The target was a type VI secretion-associated protein from Alphaproteobacteria.

Target sequence: MPGENLIPGFYGKIPAAGDFVGRSLPSAYVRFWDRWIARNLAPRLAAGPWEERPALRFMLGLDMHGPMTGVVMASTDKAGRSFPLTLAAAPPSAAAEIAVLAASWFVDIEEVGEQARYGEFDADALRDRLAMLPFPAVDGGGEPVRGMVFWIDPFELYDVDPEEPGETLRYLLAGPREVA

Starting minibinder sequence: SIDYSIEGKSVAELFAQIEAAIAEILASGDDDEVNRFRIYLKRIVENVPVTREQKDEIARRRLNLLREMGIPLVGKGDDEDDDGDSRFRYRRRR

The predicted pose of the binder on its target:
């Protein structure tokens, strides 16, 4: 079956695997995301005890190998080496309102990611579980996302400069309890 | 003047309150009231045993309000605000 963009894929590390694993994501996106994550997000996740923090939700717009949307969270491989796990799908459009309209999908994807980063799925099982969670047929209006957006609260999407994301990432990784 | 009380109300009564609050906010166009409404909805979701479907409906009603008022979901934590402590606020019209 050719890559069904609505079917989520993943990339990163999971405890059930000995090295990086990935399924069902476009190669160009993975190359960009791997480098961006390694430079910008992985060091920040490694700097603290991130096990109890929520995943970050994200959308990459048309100018950033998008539209791609999903979640990213701290993870490790079988040897305990850290690198984030990303679960993502191509949404039907780059609309910011997808954060709200697909909120239940993001919750479900986060739960699958949580199970995976705690070792409940090997790579093939993770792929098969994600295939049961296609991105919903929602279509938001408004100005499309062109760049890079991150959020935890679906009503509070943070526009992130891909070249200088640090301040926003630091705020988001402090967690929702500090936002309240 | 908008009734944001939660105590002793059924889910049906809370949805009627949400609908009334939305109507009042749209009539006034008051951006500061949108913030108070957000806090009210958060209290409902955190303190009332609503179902997943009910949470989704509350979120859709809030989204529709923001759409009608032209308030985008994307904002910043660093522009004209005090960079140190200001986390997120709906984007102010410039």
């Amino acid at each position: 079956m050719p890559g069904e963009n609505l079917i989520p894929g993943f990339y990163g590390k999971i405890p059930a695997a000995g090295d990086f694993v990935g399924r069902s994501l476009p190669s160009a996106y993975v190359r960009f995301w791997d480098r961006w994550i390694a430079r910008n997000l992985a060091p920040r996740l490694a700097a603290g005890p991130w096990e109890e923090r929520p995943a970050l939700r994200f959308m990459l717009g048309l100018d950033m190998h998008g539209p791609m949307t999903g979640v990213v969270m701290a993870s490790t491989d079988k040897a305990g080496r850290s690198f984030p796990l990303t679960l993502a799908a191509a949404p039907p459009s780059a609309a910011a309102e997808i954060a709200v309209l697909a909120a239940s999908w993001f919750v479900d994807i986060e739960e699958v990611g949580e199970q995976a980063r705690y070792g409940e799925f090997d790579a093939d099982a993770l792929r098969d579980r994600l295939a049961m969670l296609p991105f919903p047929a929602v279509d938001g209006g408004g100005e499309p996302v062109r760049g890079m957006v991150f959020w935890i609260d679906p009503f509070e999407l943070y526009d992130v400069d891909p070249e200088e994301p640090g301040e926003t990432l630091r705020y988001l990784l402090a967690g929702p309890r500090e936002v309240a | 003047s908008i009734d944001y009380s939660i105590e002793g109300k059924s889910v049906a009564e809370l949805f009627a309150q949400i609908e009334a609050a939305i109507a009042e906010i749209l009539a006034s166009g008051d951006d500061d009231e949108v913030n108070r409404f957000r806090i009210y909805l958060k209290r409902i979701v955190e303190n009332v045993p609503v179902t997943r479907e009910q949470k989704d409906e509350i979120a859709r009603r809030r989204l529709n309000l923001l759409r009608e008022m032209g308030i985008p979901l994307v904002g910043k934590g660093d522009d004209e605000d005090d960079d140190g402590d200001s986390r997120f606020r709906y984007r102010r019209r410039r």

Every structure and binding outcome described here was predicted by computation rather than measured.

The first round made the change Y90L in a binder loop, where the tyrosine had only grazed target F155. The variant was predicted to keep about the affinity of the starting design, which remained the current lead. The binder shifted, L90 brushed target E167 and Y171, and binder G75 lost its backbone hydrogen bond to target D159. The tyrosine had probably contributed little.

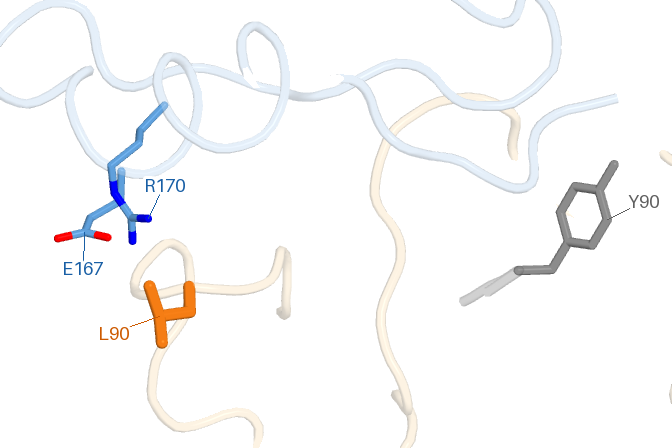
Y90L near target E167 and R170, with the old binder laid onto the new pose and the old side chain in gray, the new one in orange and target residues in blue. In every panel, a dashed line is a polar contact in that particular model; the discussion ignores those that don't recur across predictions.

Round 2 combined L63E with Y90K. Binder L63, in helix 3, had rested against target E97, V100, L101 and F155, while Y90 had skimmed F155. In the model, the pair rendered the binder far less sticky toward the target. No reliable binding arrangement emerged. A carboxylate would plausibly be unwelcome among hydrophobic side chains and beside target E97, but neither change was tested alone.

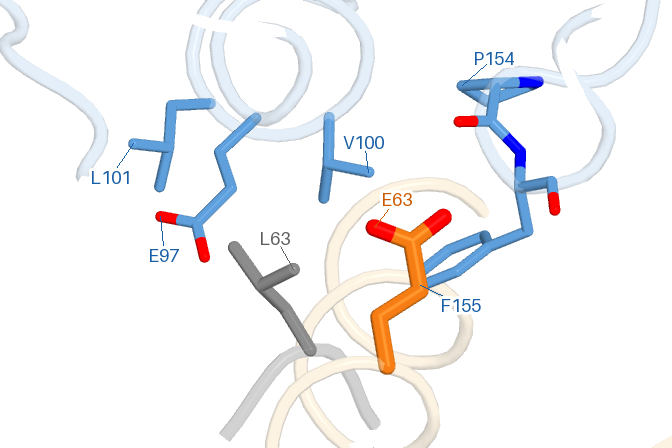
L63E, with the variant laid onto the earlier design's pose, beside target E97, V100, L101, P154 and F155.

Round 3 tried Y90M, again replacing the tyrosine at the edge of target F155. Predicted binding moved in neither direction, and the current lead stood. The methionine found no lasting partner, and as the binder moved, its R60 met target L101 while its F88 left target E156 and Y158. Position 90 again appeared peripheral.

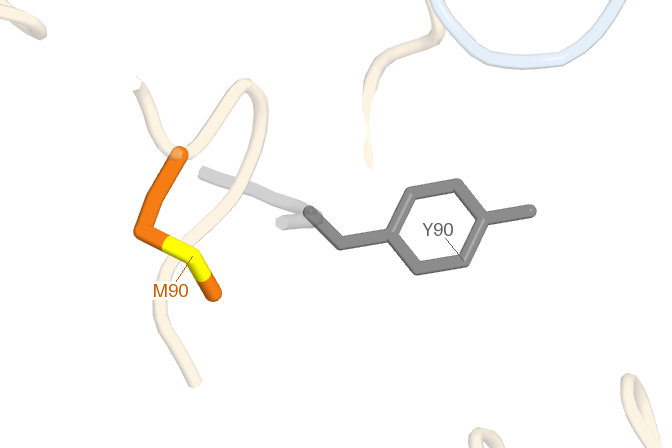
Y90M, with the old binder laid onto the new pose and no target residue close enough to draw.

Round 4 made the change L63F at the leucine seated against target E97, V100, L101 and F155. Set against the current lead, the variant was predicted to be a far weaker binder. The phenylalanine retained only E97 and V100. Binder helix 2 reached target F155, but binder L66 left that ring and binder R67 lost its salt bridge to target E97. The site apparently suited a branched aliphatic side chain better than a bulky, flat ring.

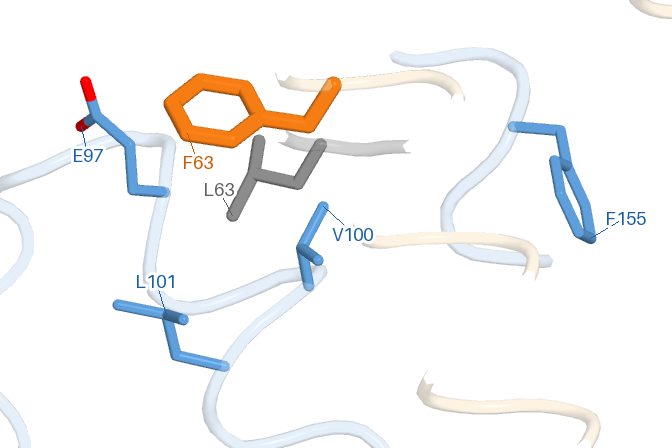
L63F beside target E97, V100, L101 and F155.

In round 5, F88L replaced a binder loop residue that had lain against target E156, L157 and Y158. Computed affinity came out about even, and the change was not kept. L88 made only glancing contact with target Y171 in a shifted complex. Despite its several neighbors, the ring seemed dispensable.

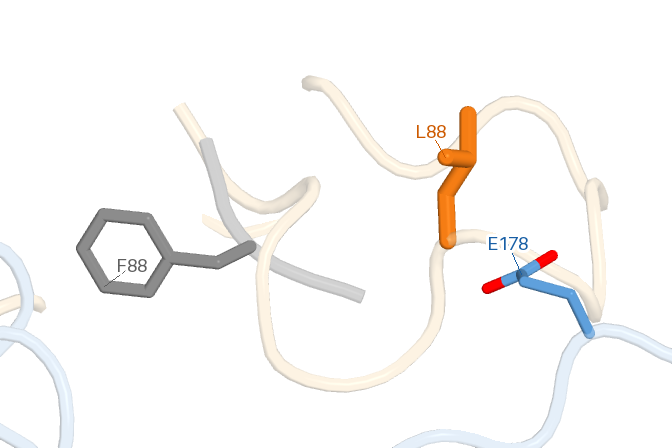
F88L near target E178, with the old binder laid onto the new pose.

Round 6 paired A59V with V74M. Binder A59, in helix 3, had touched target F155, and the loop residue V74 had touched target L157 and D159. The variant was expected to roughly match the affinity of the current lead and was set aside. V59 reached target V100, P154 and F155, while M74 added target A96, V149 and Y158. Binder helix 2 moved onto F155 as binder L66 and L73 left it, so gains and losses may have cancelled.

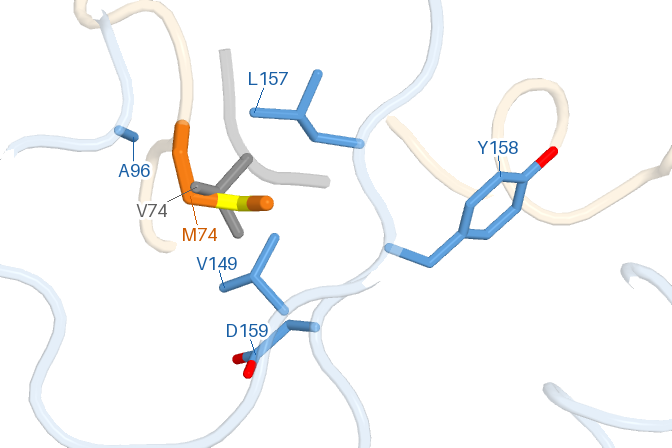
V74M beside target A96, V149, L157, Y158 and D159.

Round 7 tested F88K at the ring that had covered target E156, L157 and Y158. The change left the modelled binder about as sticky as before and was not adopted. The lysine held no steady contact, and the binder shifted. Together with F88L, this suggested that the design did not depend on an aromatic residue here.

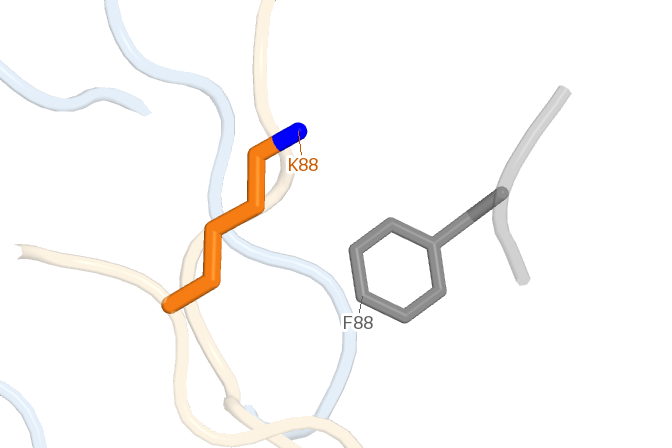
F88K, with the old binder laid onto the new pose and no target residue near enough to show.

Round 8 introduced K76M at a binder loop lysine that had formed a salt bridge with target D159. Predicted binding went neither up nor down, so the lysine stayed. M76 lightly touched target Y158. The bridge was probably worth little, as is common when water competes for both charges.

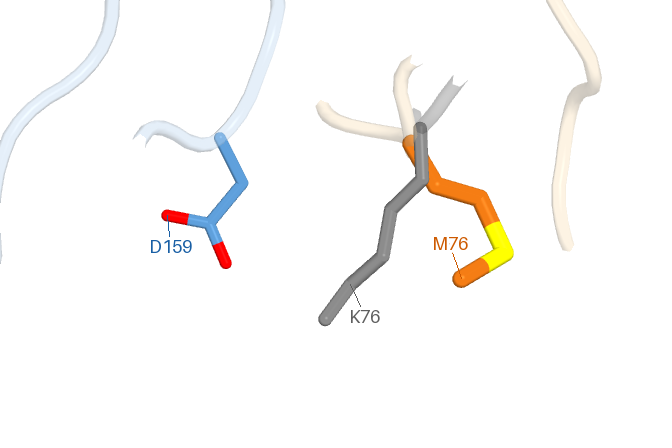
K76M beside target D159.

Round 9 made the change A59Q at the alanine that had sat against target F155. The variant was predicted to be a stronger binder and became the current lead. Q59 lay against target V100 and F155, and the binder settled differently: in helix 2, R38 and L41 met target F155, and K42 met target D153. Binder L66 and L73 left F155, and binder D56 lost its hydrogen bond to target S104. The longer side chain may have favored this arrangement. However, helix 2 had also reached F155 in rounds 4 and 6 without a predicted gain, so its arrival was not the whole explanation.

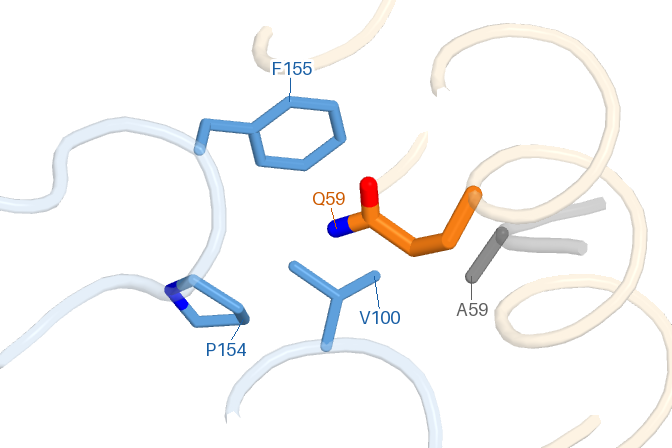
A59Q beside target V100, P154 and F155.

Round 10 combined L41I and K42L in binder helix 2. Both original residues had touched target F155, and K42 had also formed salt bridges with target D153 and E156. Predicted affinity came out far behind that of the current lead. Neither new residue kept a steady contact, and binder R38 and V45 also left F155, while L66 and L73 returned to it. Lost charge pairing or the altered branching of isoleucine could have dislodged the helix; this round could not separate them.

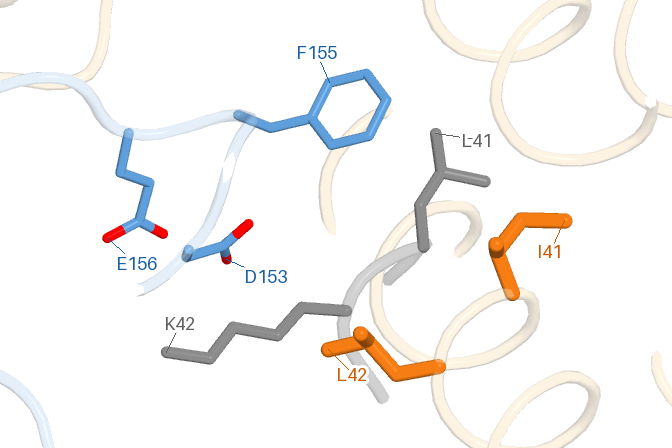
K42L and L41I beside target D153, F155 and E156.

Round 11 tried D78E at a binder loop aspartate that had just reached target Y171. The variant was predicted to keep about the same affinity and was not carried forward. E78 likewise grazed Y171, and binder D79 lost its hydrogen bond to that tyrosine. Lengthening a marginal side chain while preserving its charge seemed to matter little.

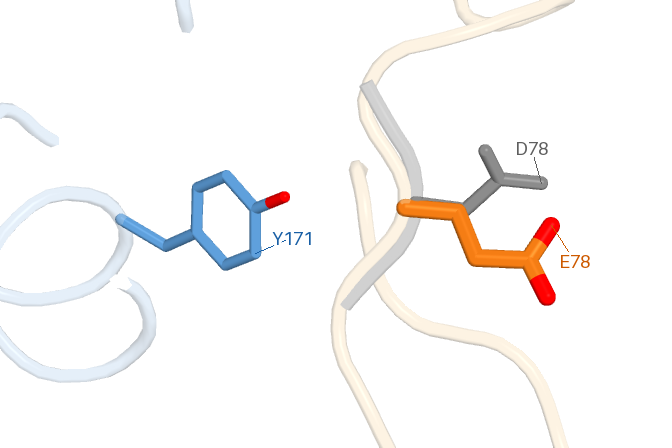
D78E beside target Y171.

In round 12, R67K replaced the helix 3 arginine that had formed a salt bridge with target E97. In the prediction, it made the binder less sticky toward the target. K67 instead hydrogen-bonded to the backbone of target G140, and binder R38 and L41 came away from target F155 as the complex rearranged. Positive charge alone was apparently insufficient; the reach and broad guanidinium group of arginine may have been needed to hold E97.

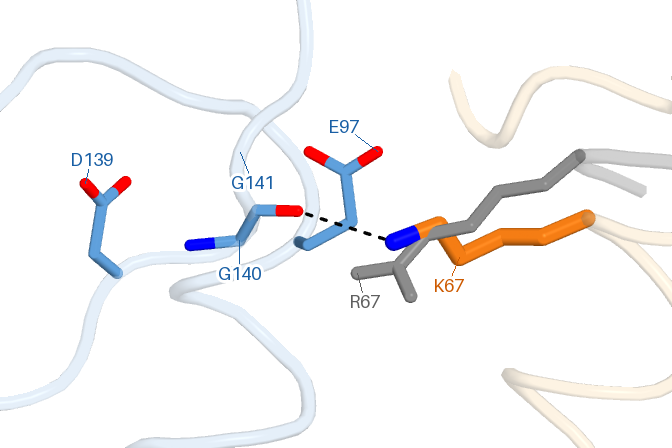
R67K beside target E97, D139, G140 and G141.

Round 13 tested K42Y at the lysine that had leaned on target F155 and paired with target D153 and E156. The predicted direction of binding was downward. Y42 found no stable partner, and binder R38, L41 and V45 all left F155. As in round 10, helix 2 let go when the lysine was absent, suggesting that its charge helped secure the helix beside this acidic target loop.

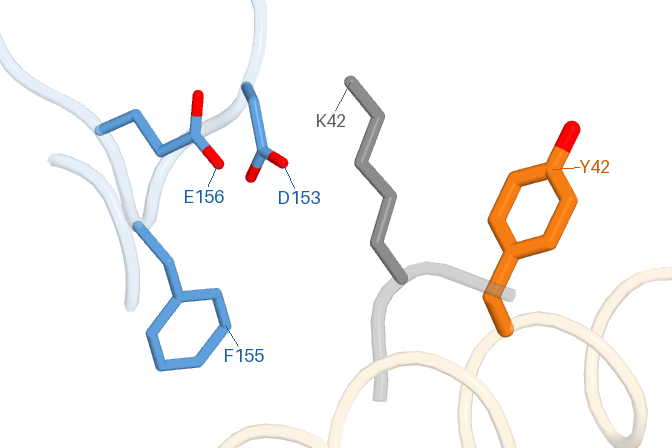
K42Y beside target D153, F155 and E156.

Round 14 brought together D56E and G77L. Binder D56, in helix 3, had no steady contact in the current lead, and the loop residue G77 had only skimmed target Y158 and Y171. The variant was computed to be a stronger binder and became the current lead, retaining A59Q. L77 nestled against target Y158, E167 and Y171, whereas E56 merely brushed target L101. Binder R60 and R87 gained salt bridges to target D139 and E167, respectively, while binder D79 lost its hold on target R170 and Y171. Filling the space beside the tyrosines was a plausible benefit, but neither change was isolated.

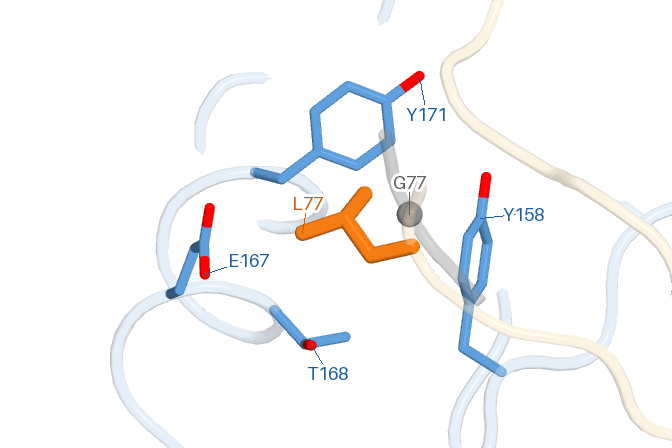
G77L beside target Y158, E167, T168 and Y171.

Round 15 made the change L77F at the leucine lying against target Y158, E167 and Y171. Modelled affinity came out about level with that of the current lead, which kept its leucine. F77 held the same partners and added target T168, but the salt bridges from binder R60 and R87 were lost. This site seemed to accept either hydrophobic shape, with no net reward for extra bulk.

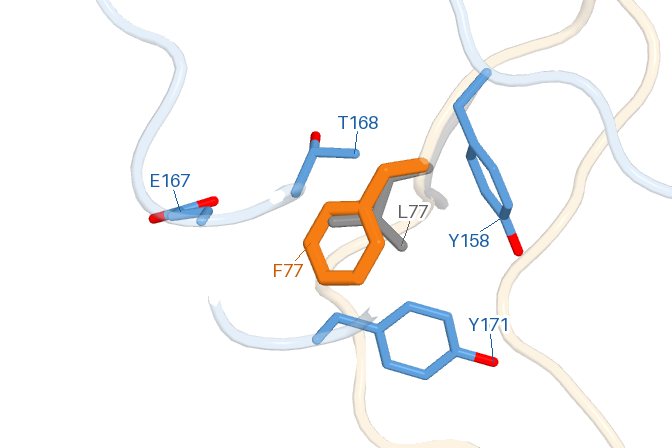
L77F beside target Y158, E167, T168 and Y171.

Round 16 introduced R91Y at a binder loop arginine that had formed a salt bridge with target D159. The variant was predicted to retain roughly the affinity of the current lead and was not adopted. Y91 hydrogen-bonded to the same aspartate. Either one polar interaction substituted for the other, or neither contributed much.

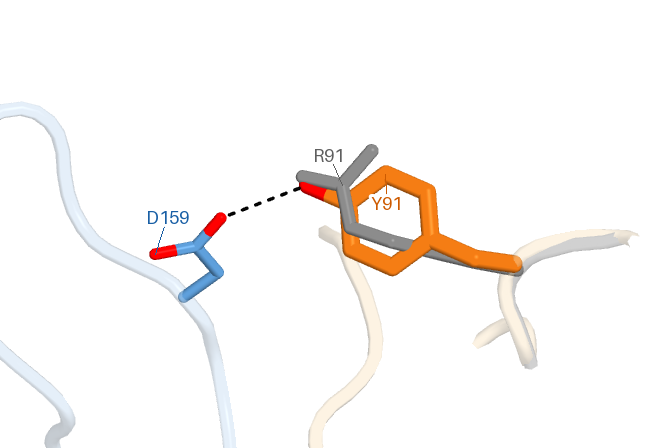
R91Y beside target D159.

The best design overall came from round 14 and carried D56E, A59Q and G77L. It was predicted to bind far better than the starting design, through a confidently modelled interface.

Final sequence: SIDYSIEGKSVAELFAQIEAAIAEILASGDDDEVNRFRIYLKRIVENVPVTREQKEEIQRRRLNLLREMGIPLVGKLDDEDDDGDSRFRYRRRR

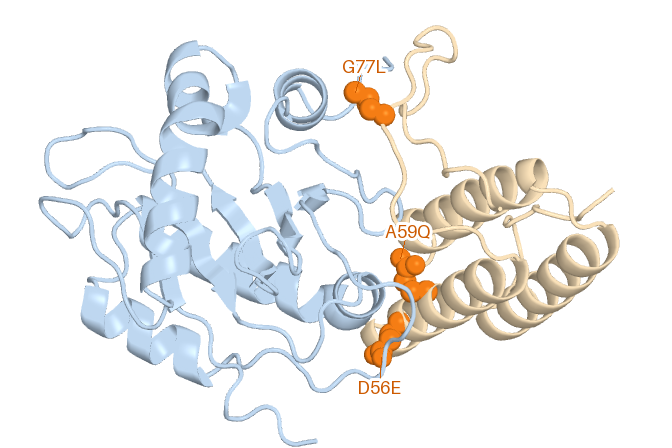
The whole final complex, with the target in pale blue, the binder in pale orange and the side chains that differ from the start as orange spheres.

Taken together, the predictions favored a binder that covered the hydrophobic patch of target V100, L101 and F155 and paired with the acidic residues around it. In binder helix 3, this meant glutamine at 59 spanning target V100 and F155, leucine at 63 against target V100 and L101, and arginine at 67 paired with target E97. In binder helix 2, it meant lysine at 42 between target D153 and E156, with binder R38, L41 and V45 gathered around F155.

Along the binder loop, the favored design laid L73 and V74 against target L157, while G75 made backbone hydrogen bonds to target L157 and D159. Leucine or phenylalanine at binder position 77 suited target Y158 and Y171, although both were assessed only alongside E56. Binder positions 76, 78, 88, 90 and 91 tolerated the single changes tried there.

The predictions disfavored phenylalanine at binder position 63, lysine at 67 and tyrosine at 42, as well as the pairs L63E with Y90K and L41I with K42L. They thus argued for preserving both shape and charge at the center of the interface, where even exchanging arginine for lysine lowered the expected affinity.